The target is a ubiquitin-like protease family profile domain-containing protein from Brassica.

Target sequence: MILWSVDVDRLYIPICVNQIHWISICVNLVNRTIDVFDCGGKKNNRVIEAFAVLIPRIVKAVQSPERKKDFNVKQYTVSYVPMRGLNMSGNDCGAYSLKFIECHLLGLDFSLVNDENIKEARHKIAFDLWEAANDAVLQSRMSTFKPPKRAPVKPVDLG

Starting minibinder sequence: QRRRRRRRDDFVFLVIIAEGKDGVAVVVVDITIDDDGGDIDVRIYIVAPTRSSSKRIDTLRKYIPVLLFFIFFRFRDRRRRRRIFSFDFDFD

In silico complex, binder last:
Amino acid sequence: MILWSVDVDRLYIPICVNQIHWISICVNLVNRTIDVFDCGGKKNNRVIEAFAVLIPRIVKAVQSPERKKDFNVKQYTVSYVPMRGLNMSGNDCGAYSLKFIECHLLGLDFSLVNDENIKEARHKIAFDLWEAANDAVLQSRMSTFKPPKRAPVKPVDLG
Amino acid sequence: QRRRRRRRDDFVFLVIIAEGKDGVAVVVVDITIDDDGGDIDVRIYIVAPTRSSSKRIDTLRKYIPVLLFFIFFRFRDRRRRRRIFSFDFDFD
Repeated sequence: MILWSVDVDRLYIPICVNQIHWISICVNLVNRTIDVFDCGGKKNNRVIEAFAVLIPRIVKAVQSPERKKDFNVKQYTVSYVPMRGLNMSGNDCGAYSLKFIECHLLGLDFSLVNDENIKEARHKIAFDLWEAANDAVLQSRMSTFKPPKRAPVKPVDLG
Repeated sequence: QRRRRRRRDDFVFLVIIAEGKDGVAVVVVDITIDDDGGDIDVRIYIVAPTRSSSKRIDTLRKYIPVLLFFIFFRFRDRRRRRRIFSFDFDFD
């Protein structure tokens, strides 16, 4: 399993709650914590609770058989990053979720992304997606990856 | 009775940016929950591994479009255009 050899410290996961609202999380595998980035400032306890239970089980499942025996599957500690006055349009949660991942990954202040500049962030994301969709080399490399045959189930069904 | 027909209908499909000391990777995690035992079966597909001595802005920013491209264009069913598992960015 090539992933375990990378010595992974953090996971960044975009999550769509109730199929209408995007948030993102940072899972710290070292500290066993989950930081939640929700531009709406509200808590989504059921979805995040499911992730806090699931993450340690995912980590256990990819361990060698010897390490699985006493692997700690205790629920991770959840913390919500305080956020106010964002997404007043109600239409930008997807862009915020991606920009928060970008900022956190790069060590940048979340205040760099706000309602004054989020429209430009949406345009940049759309252009980058369009550019990726027209990248023949990238599409050729991706054509060998076989996705699962079944439609994905949202995290809220974990339990 | 015949072998009980049991489908593993409860599964989670995640697209993740995994970050460690040796770099960043885009990873797809396919999780199947076993109804009979509460165990989970996890399969990990590494989509875009990289090895970097530092977190460079230009390198990291390129991973967001790869994440989106992988979600929108590789996981859609060819005959079903309505994606259940995708980012919903209205680019209209």

All structures and outcomes here are computed predictions, and none has been tested experimentally.

## Design 1: F70N

With F70N, the binder is predicted to bind about as strongly as the baseline (the best design so far, here the starting sequence). Phe70, in the binder's first helix, lies against target Met142 and Phe145, while the smaller, polar asparagine keeps only Met142. The binder repositions and its Glu19 gains a salt bridge to target Arg10, which may offset the loss. Phe70 stays.

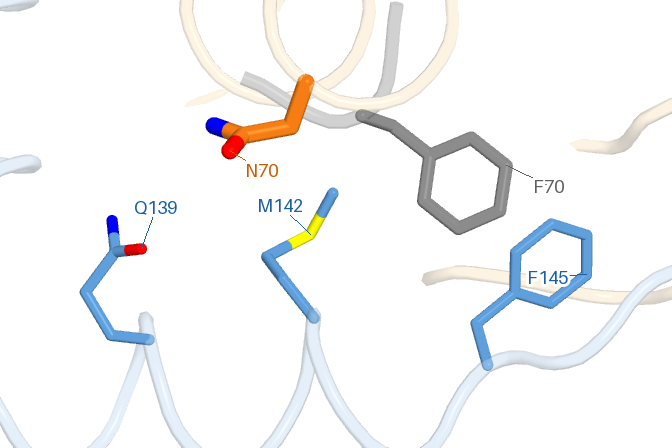
F70N near target Gln139, Met142 and Phe145, with the old side chain in gray, the new one in orange and target residues in blue. Throughout, dashed lines are the polar contacts of just the one model drawn; only those that persist from model to model count as bonds in the text.

## Design 2: T50Y

Relative to the baseline, T50Y makes a better predicted binder. Binder Thr50 sits in a loop with no steady target contact, whereas tyrosine reaches target Val6 and Val8, plausibly covering these hydrophobic side chains with its ring. The binder also resettles, bringing its Val27 against target Trp4 and losing the salt bridge from its Arg61 to target Glu102. T50Y joins the baseline.

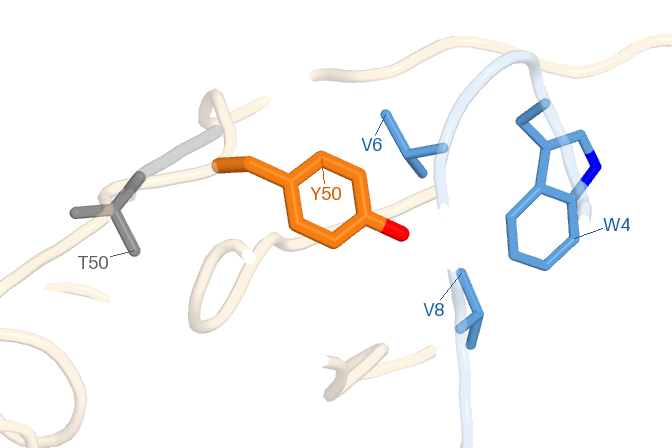
T50Y with target Trp4, Val6 and Val8.

## Design 3: R7E

In the R7E variant, predicted recognition of the target is about equal to the baseline's. Neither arginine nor glutamate makes a lasting contact from this loop near the binder's N-terminus, which probably explains why reversing the charge matters so little. The mutation is not kept.

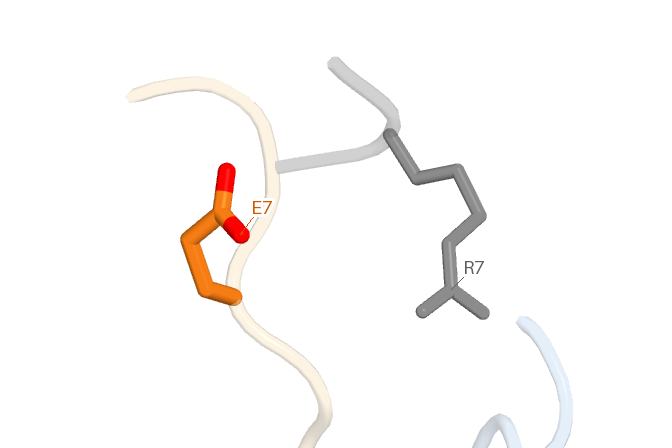
R7E, with the old binder overlaid on the new pose and no target residue close enough to draw.

## Design 4: I17T

I17T seems to hurt predicted binding severely. Ile17, in the binder's first strand, forms a backbone hydrogen bond with target Tyr12, and threonine preserves it. The side chain is therefore the likelier cause: a smaller, polar group may suit the surroundings of target Ile101 and Leu105 poorly. As the binder moves, its Leu67 and Leu68 also lose target Pro14 and Leu98, respectively. Ile17 is retained.

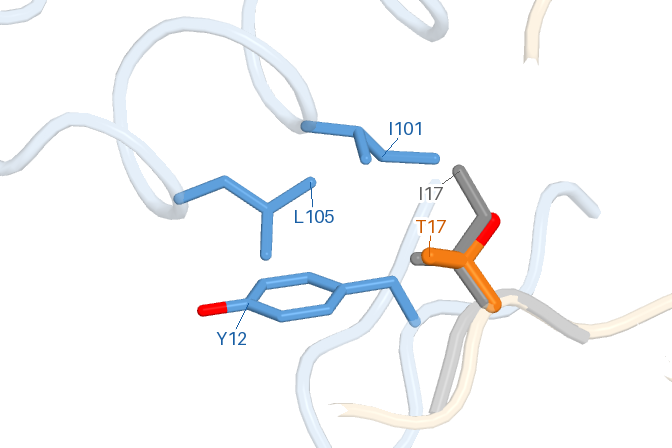
I17T with target Tyr12, Ile101 and Leu105.

## Design 5: L68Y

The L68Y design is predicted to bind more weakly than the baseline. Leu68, on the binder's first helix, nestles against target Leu98 and Leu129. Tyrosine keeps both, adds Ile125 and Asp128, and hydrogen-bonds to Glu102. However, binder Val24, Val27 and Pro65 lose hydrophobic contacts, suggesting that the ring fits only by displacing other parts of the interface. The baseline is unchanged.

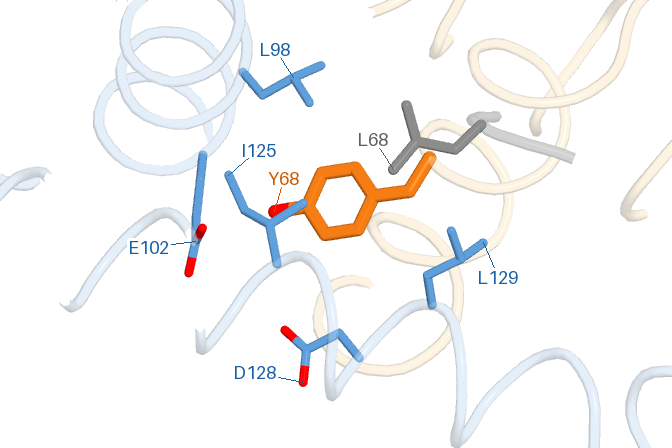
L68Y among target Leu98, Glu102, Ile125, Asp128 and Leu129.

## Design 6: I17V

Compared with the baseline, I17V gives a poorer predicted binder. The backbone hydrogen bond to target Tyr12 again survives, while binder Val27 loses target Trp4 and binder Pro65 loses target Leu129 and Ala132. Valine is hydrophobic but a carbon smaller than isoleucine, and it costs less than threonine does. Together, these variants suggest that both size and hydrophobicity matter here. Ile17 stays.

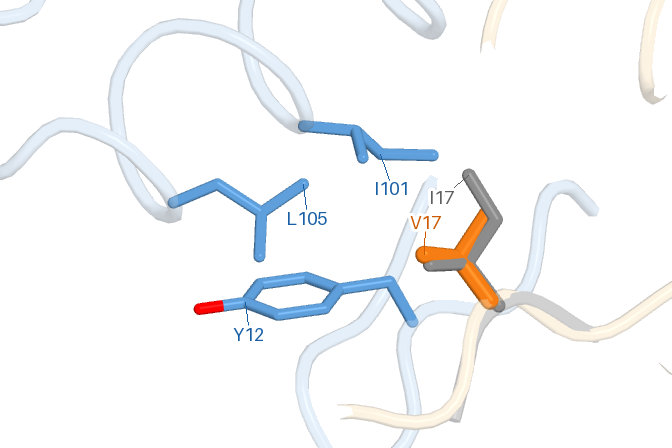
I17V beside target Tyr12, Ile101 and Leu105.

## Design 7: F87V

With F87V, modelled recognition of the target roughly matches the baseline's. Phe87, in a loop near the binder's C-terminus, rests against target Trp22, and valine does the same. A smaller hydrophobic group apparently suffices. A new salt bridge between binder Asp30 and target Arg150 brings no net gain, and the mutation is set aside.

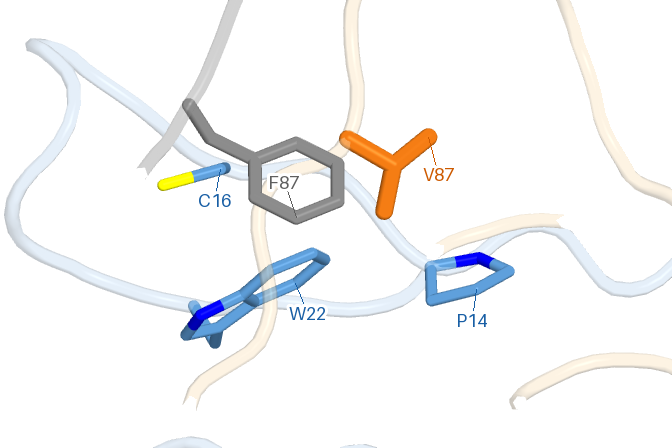
F87V near target Pro14, Cys16 and Trp22, with the old binder overlaid on the new pose.

## Design 8: R5H

R5H seems not to matter for predicted binding. Like position 7, this site lies in the binder's arginine-rich N-terminal loop, and neither the old nor the new side chain engages the target consistently. Its positive charge appears dispensable. Arg5 remains in the baseline.

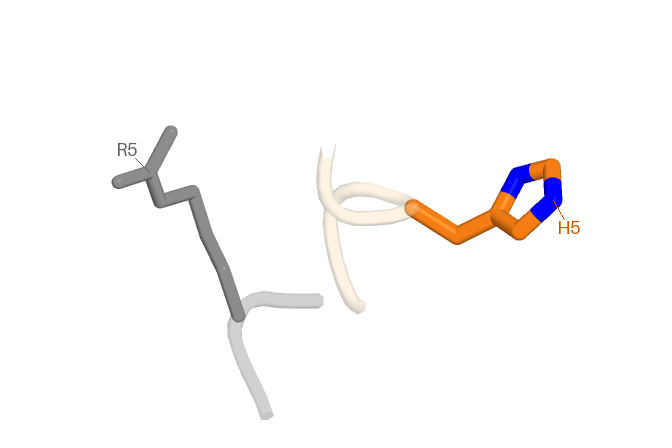
R5H, with the old binder superposed on the new pose and no target residue within drawing range.

## Design 9: L68F

The binder carrying L68F is expected to bind more weakly than the baseline. Phenylalanine keeps target Leu98 but trades Leu129 for Ile125, and binder Val24 and Pro65 again lose contacts. Since the ring fares worse than leucine with or without a hydroxyl, aromatic bulk or shape is the likely problem between these target helices. Leu68 stays.

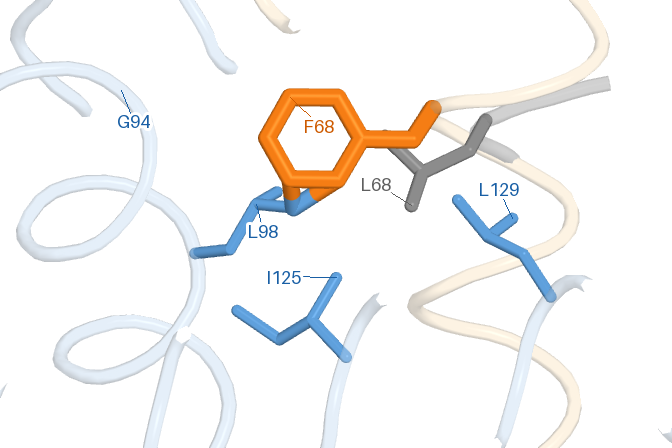
L68F with target Gly94, Leu98, Ile125 and Leu129.

## Design 10: F91L

Relative to the baseline, F91L leaves a roughly equivalent binder in the predictions. Phe91, in the binder's C-terminal loop, only grazes target Arg122, and leucine finds no steady partner, so there is probably little to lose. Binder Leu68 also slips off target Leu129 without an evident penalty. The mutation is not adopted.

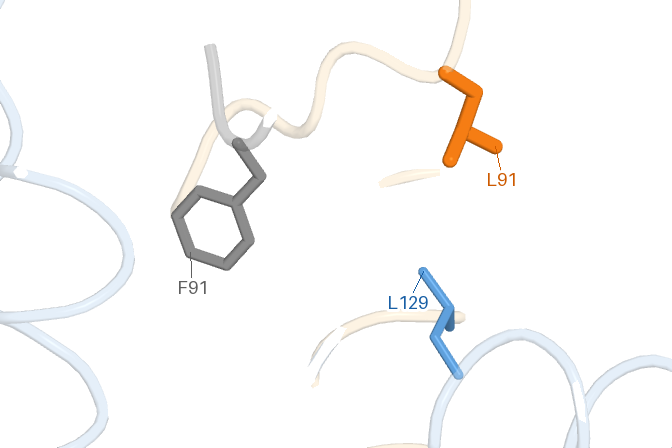
F91L near target Leu129, with the old binder overlaid on the new pose.

## Design 11: G20D

In the G20D variant, predicted recognition is poorer than in the baseline. Gly20, in the loop after the binder's first strand, brushes target Asp7, Val8 and Asp9. Aspartate makes the same faint contacts but brings a negative charge near those acidic residues, so repulsion is a plausible cause. The binder also moves, separating its Val27 from target Trp4. Gly20 remains.

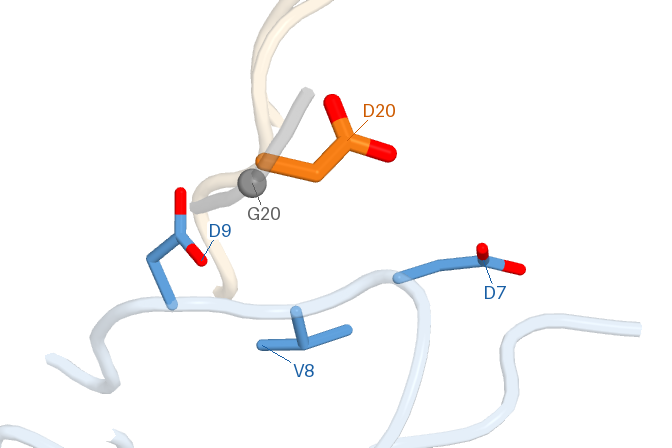
G20D next to target Asp7, Val8 and Asp9.

## Design 12: L60V

L60V seems to help binding in the predictions. Leu60, on the binder's first helix, touches target Glu102, Leu105 and Leu106, while valine keeps only the leucines. The shorter side chain may let the neighbouring strand settle better: binder Ile17 now meets target Leu105, which binder Val24 leaves. Binder Ala18 and Val28 also gain target Val8 and Phe145, respectively. L60V is carried forward alongside T50Y.

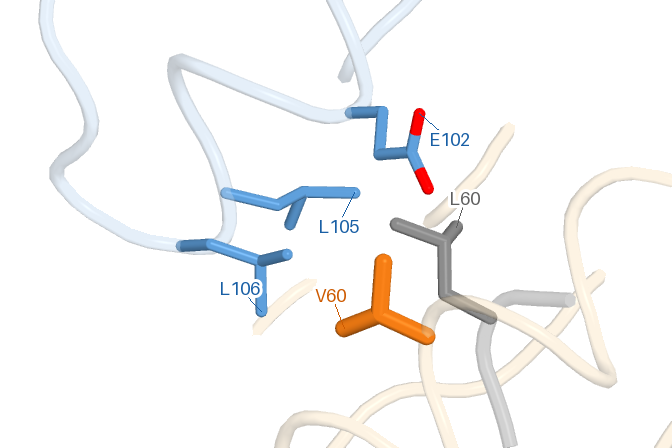
L60V with target Glu102, Leu105 and Leu106.

## Design 13: R61D

With R61D, the binder is predicted to bind more weakly than the baseline. Arg61, on the same binder helix, has only marginal contact with target Glu102. Aspartate puts a like charge close to that glutamate, and the repulsion probably outweighs new polar contacts from binder Asp30 and Thr32 to target Arg150. Arg61 is kept.

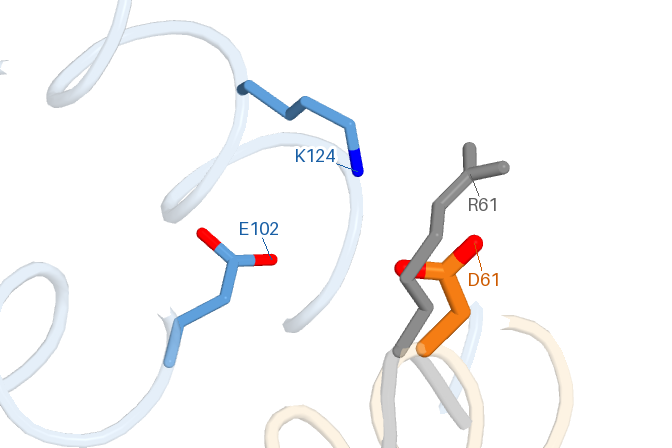
R61D near target Glu102 and Lys124.

## Design 14: R43F

Against the baseline, R43F yields a binder of similar predicted strength. Arg43, in the binder's third strand, has no stable target partner, whereas phenylalanine leans on Pro148 in a target loop. Aromatic rings often stack well with proline, but this contact may be too peripheral to help, and binder Phe75 loses target Trp22. The baseline stands.

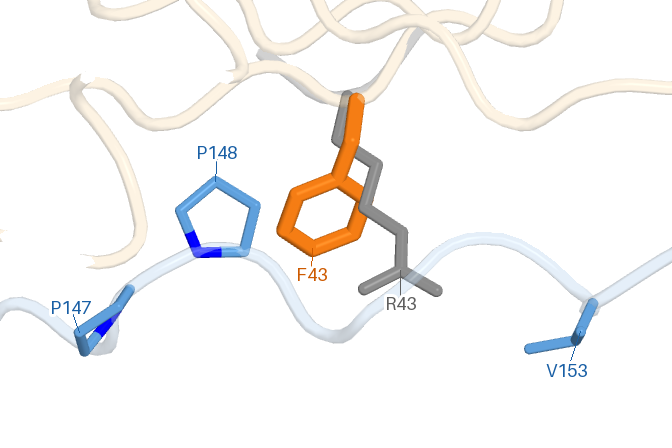
R43F with target Pro147, Pro148 and Val153.

## Design 15: G20S

In the G20S variant, predicted recognition of the target improves over the baseline. Like glycine, serine only skims target Asp7, Val8 and Asp9, so its own contacts do not explain the gain. It may steady the binder's loop without the charge that aspartate brings. As the binder adjusts, its Ile16 gains target Trp4 and its Arg56 gains target Leu106. G20S is kept.

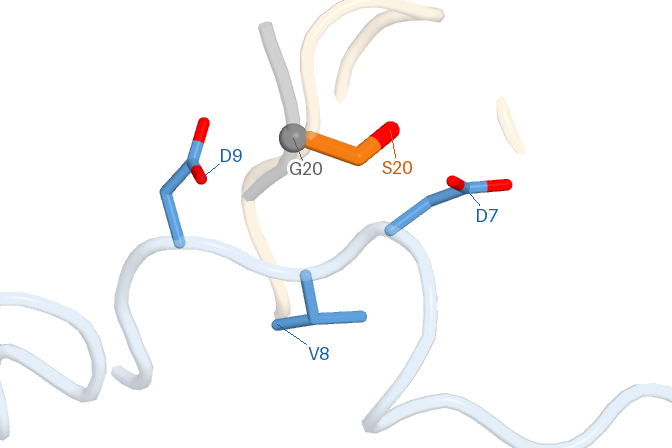
G20S beside target Asp7, Val8 and Asp9.

## The final design

The best design overall combines T50Y, L60V and G20S. It is predicted to bind far better than the starting design, and its interface is modelled with confidence.

Final sequence: QRRRRRRRDDFVFLVIIAESKDGVAVVVVDITIDDDGGDIDVRIYIVAPYRSSSKRIDTVRKYIPVLLFFIFFRFRDRRRRRRIFSFDFDFD

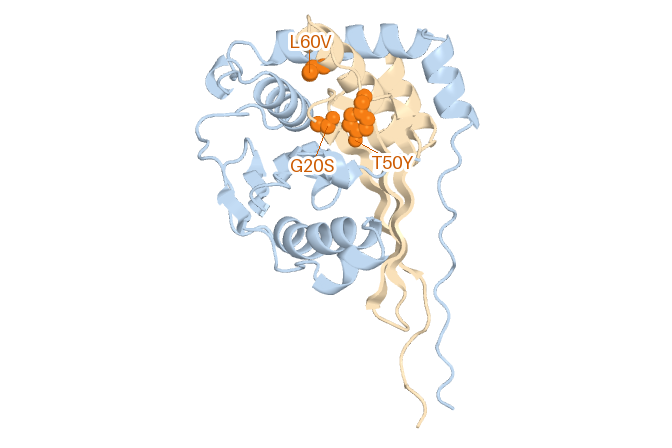
The whole final complex, with the target in pale blue, the binder in pale orange and the side chains that differ from the start as orange spheres.

## What the predictions favor

The predictions favor a binder strand paired with the target's strand, through backbone hydrogen bonds from Ile17 to target Tyr12 and from Glu19 to target Asp9 and Arg10. Position 17 does best with isoleucine, worse with valine and much worse with polar threonine. At binder position 20, small, neutral serine is preferred.

On the binder's first helix, they favor aliphatic side chains of the right size: valine at 60 against target Leu105 and Leu106, and leucine at 68 against target Leu98 and Leu129. Tyrosine is favored over threonine at binder position 50, although its contacts with target Val6 and Val8 are not evident in the final model. Binder Ile31, Ile40 and Val42 cover target Ile58, and binder Phe69 covers a hydrophobic patch including target Leu138 and Met142, but these positions are untested.

The substitutions tried at binder positions 5, 7, 43, 70, 87 and 91 make little predicted difference. The changes to avoid are a smaller or polar side chain at 17, an aromatic ring at 68, and aspartate at 20 or 61, where the target already presents negative charge.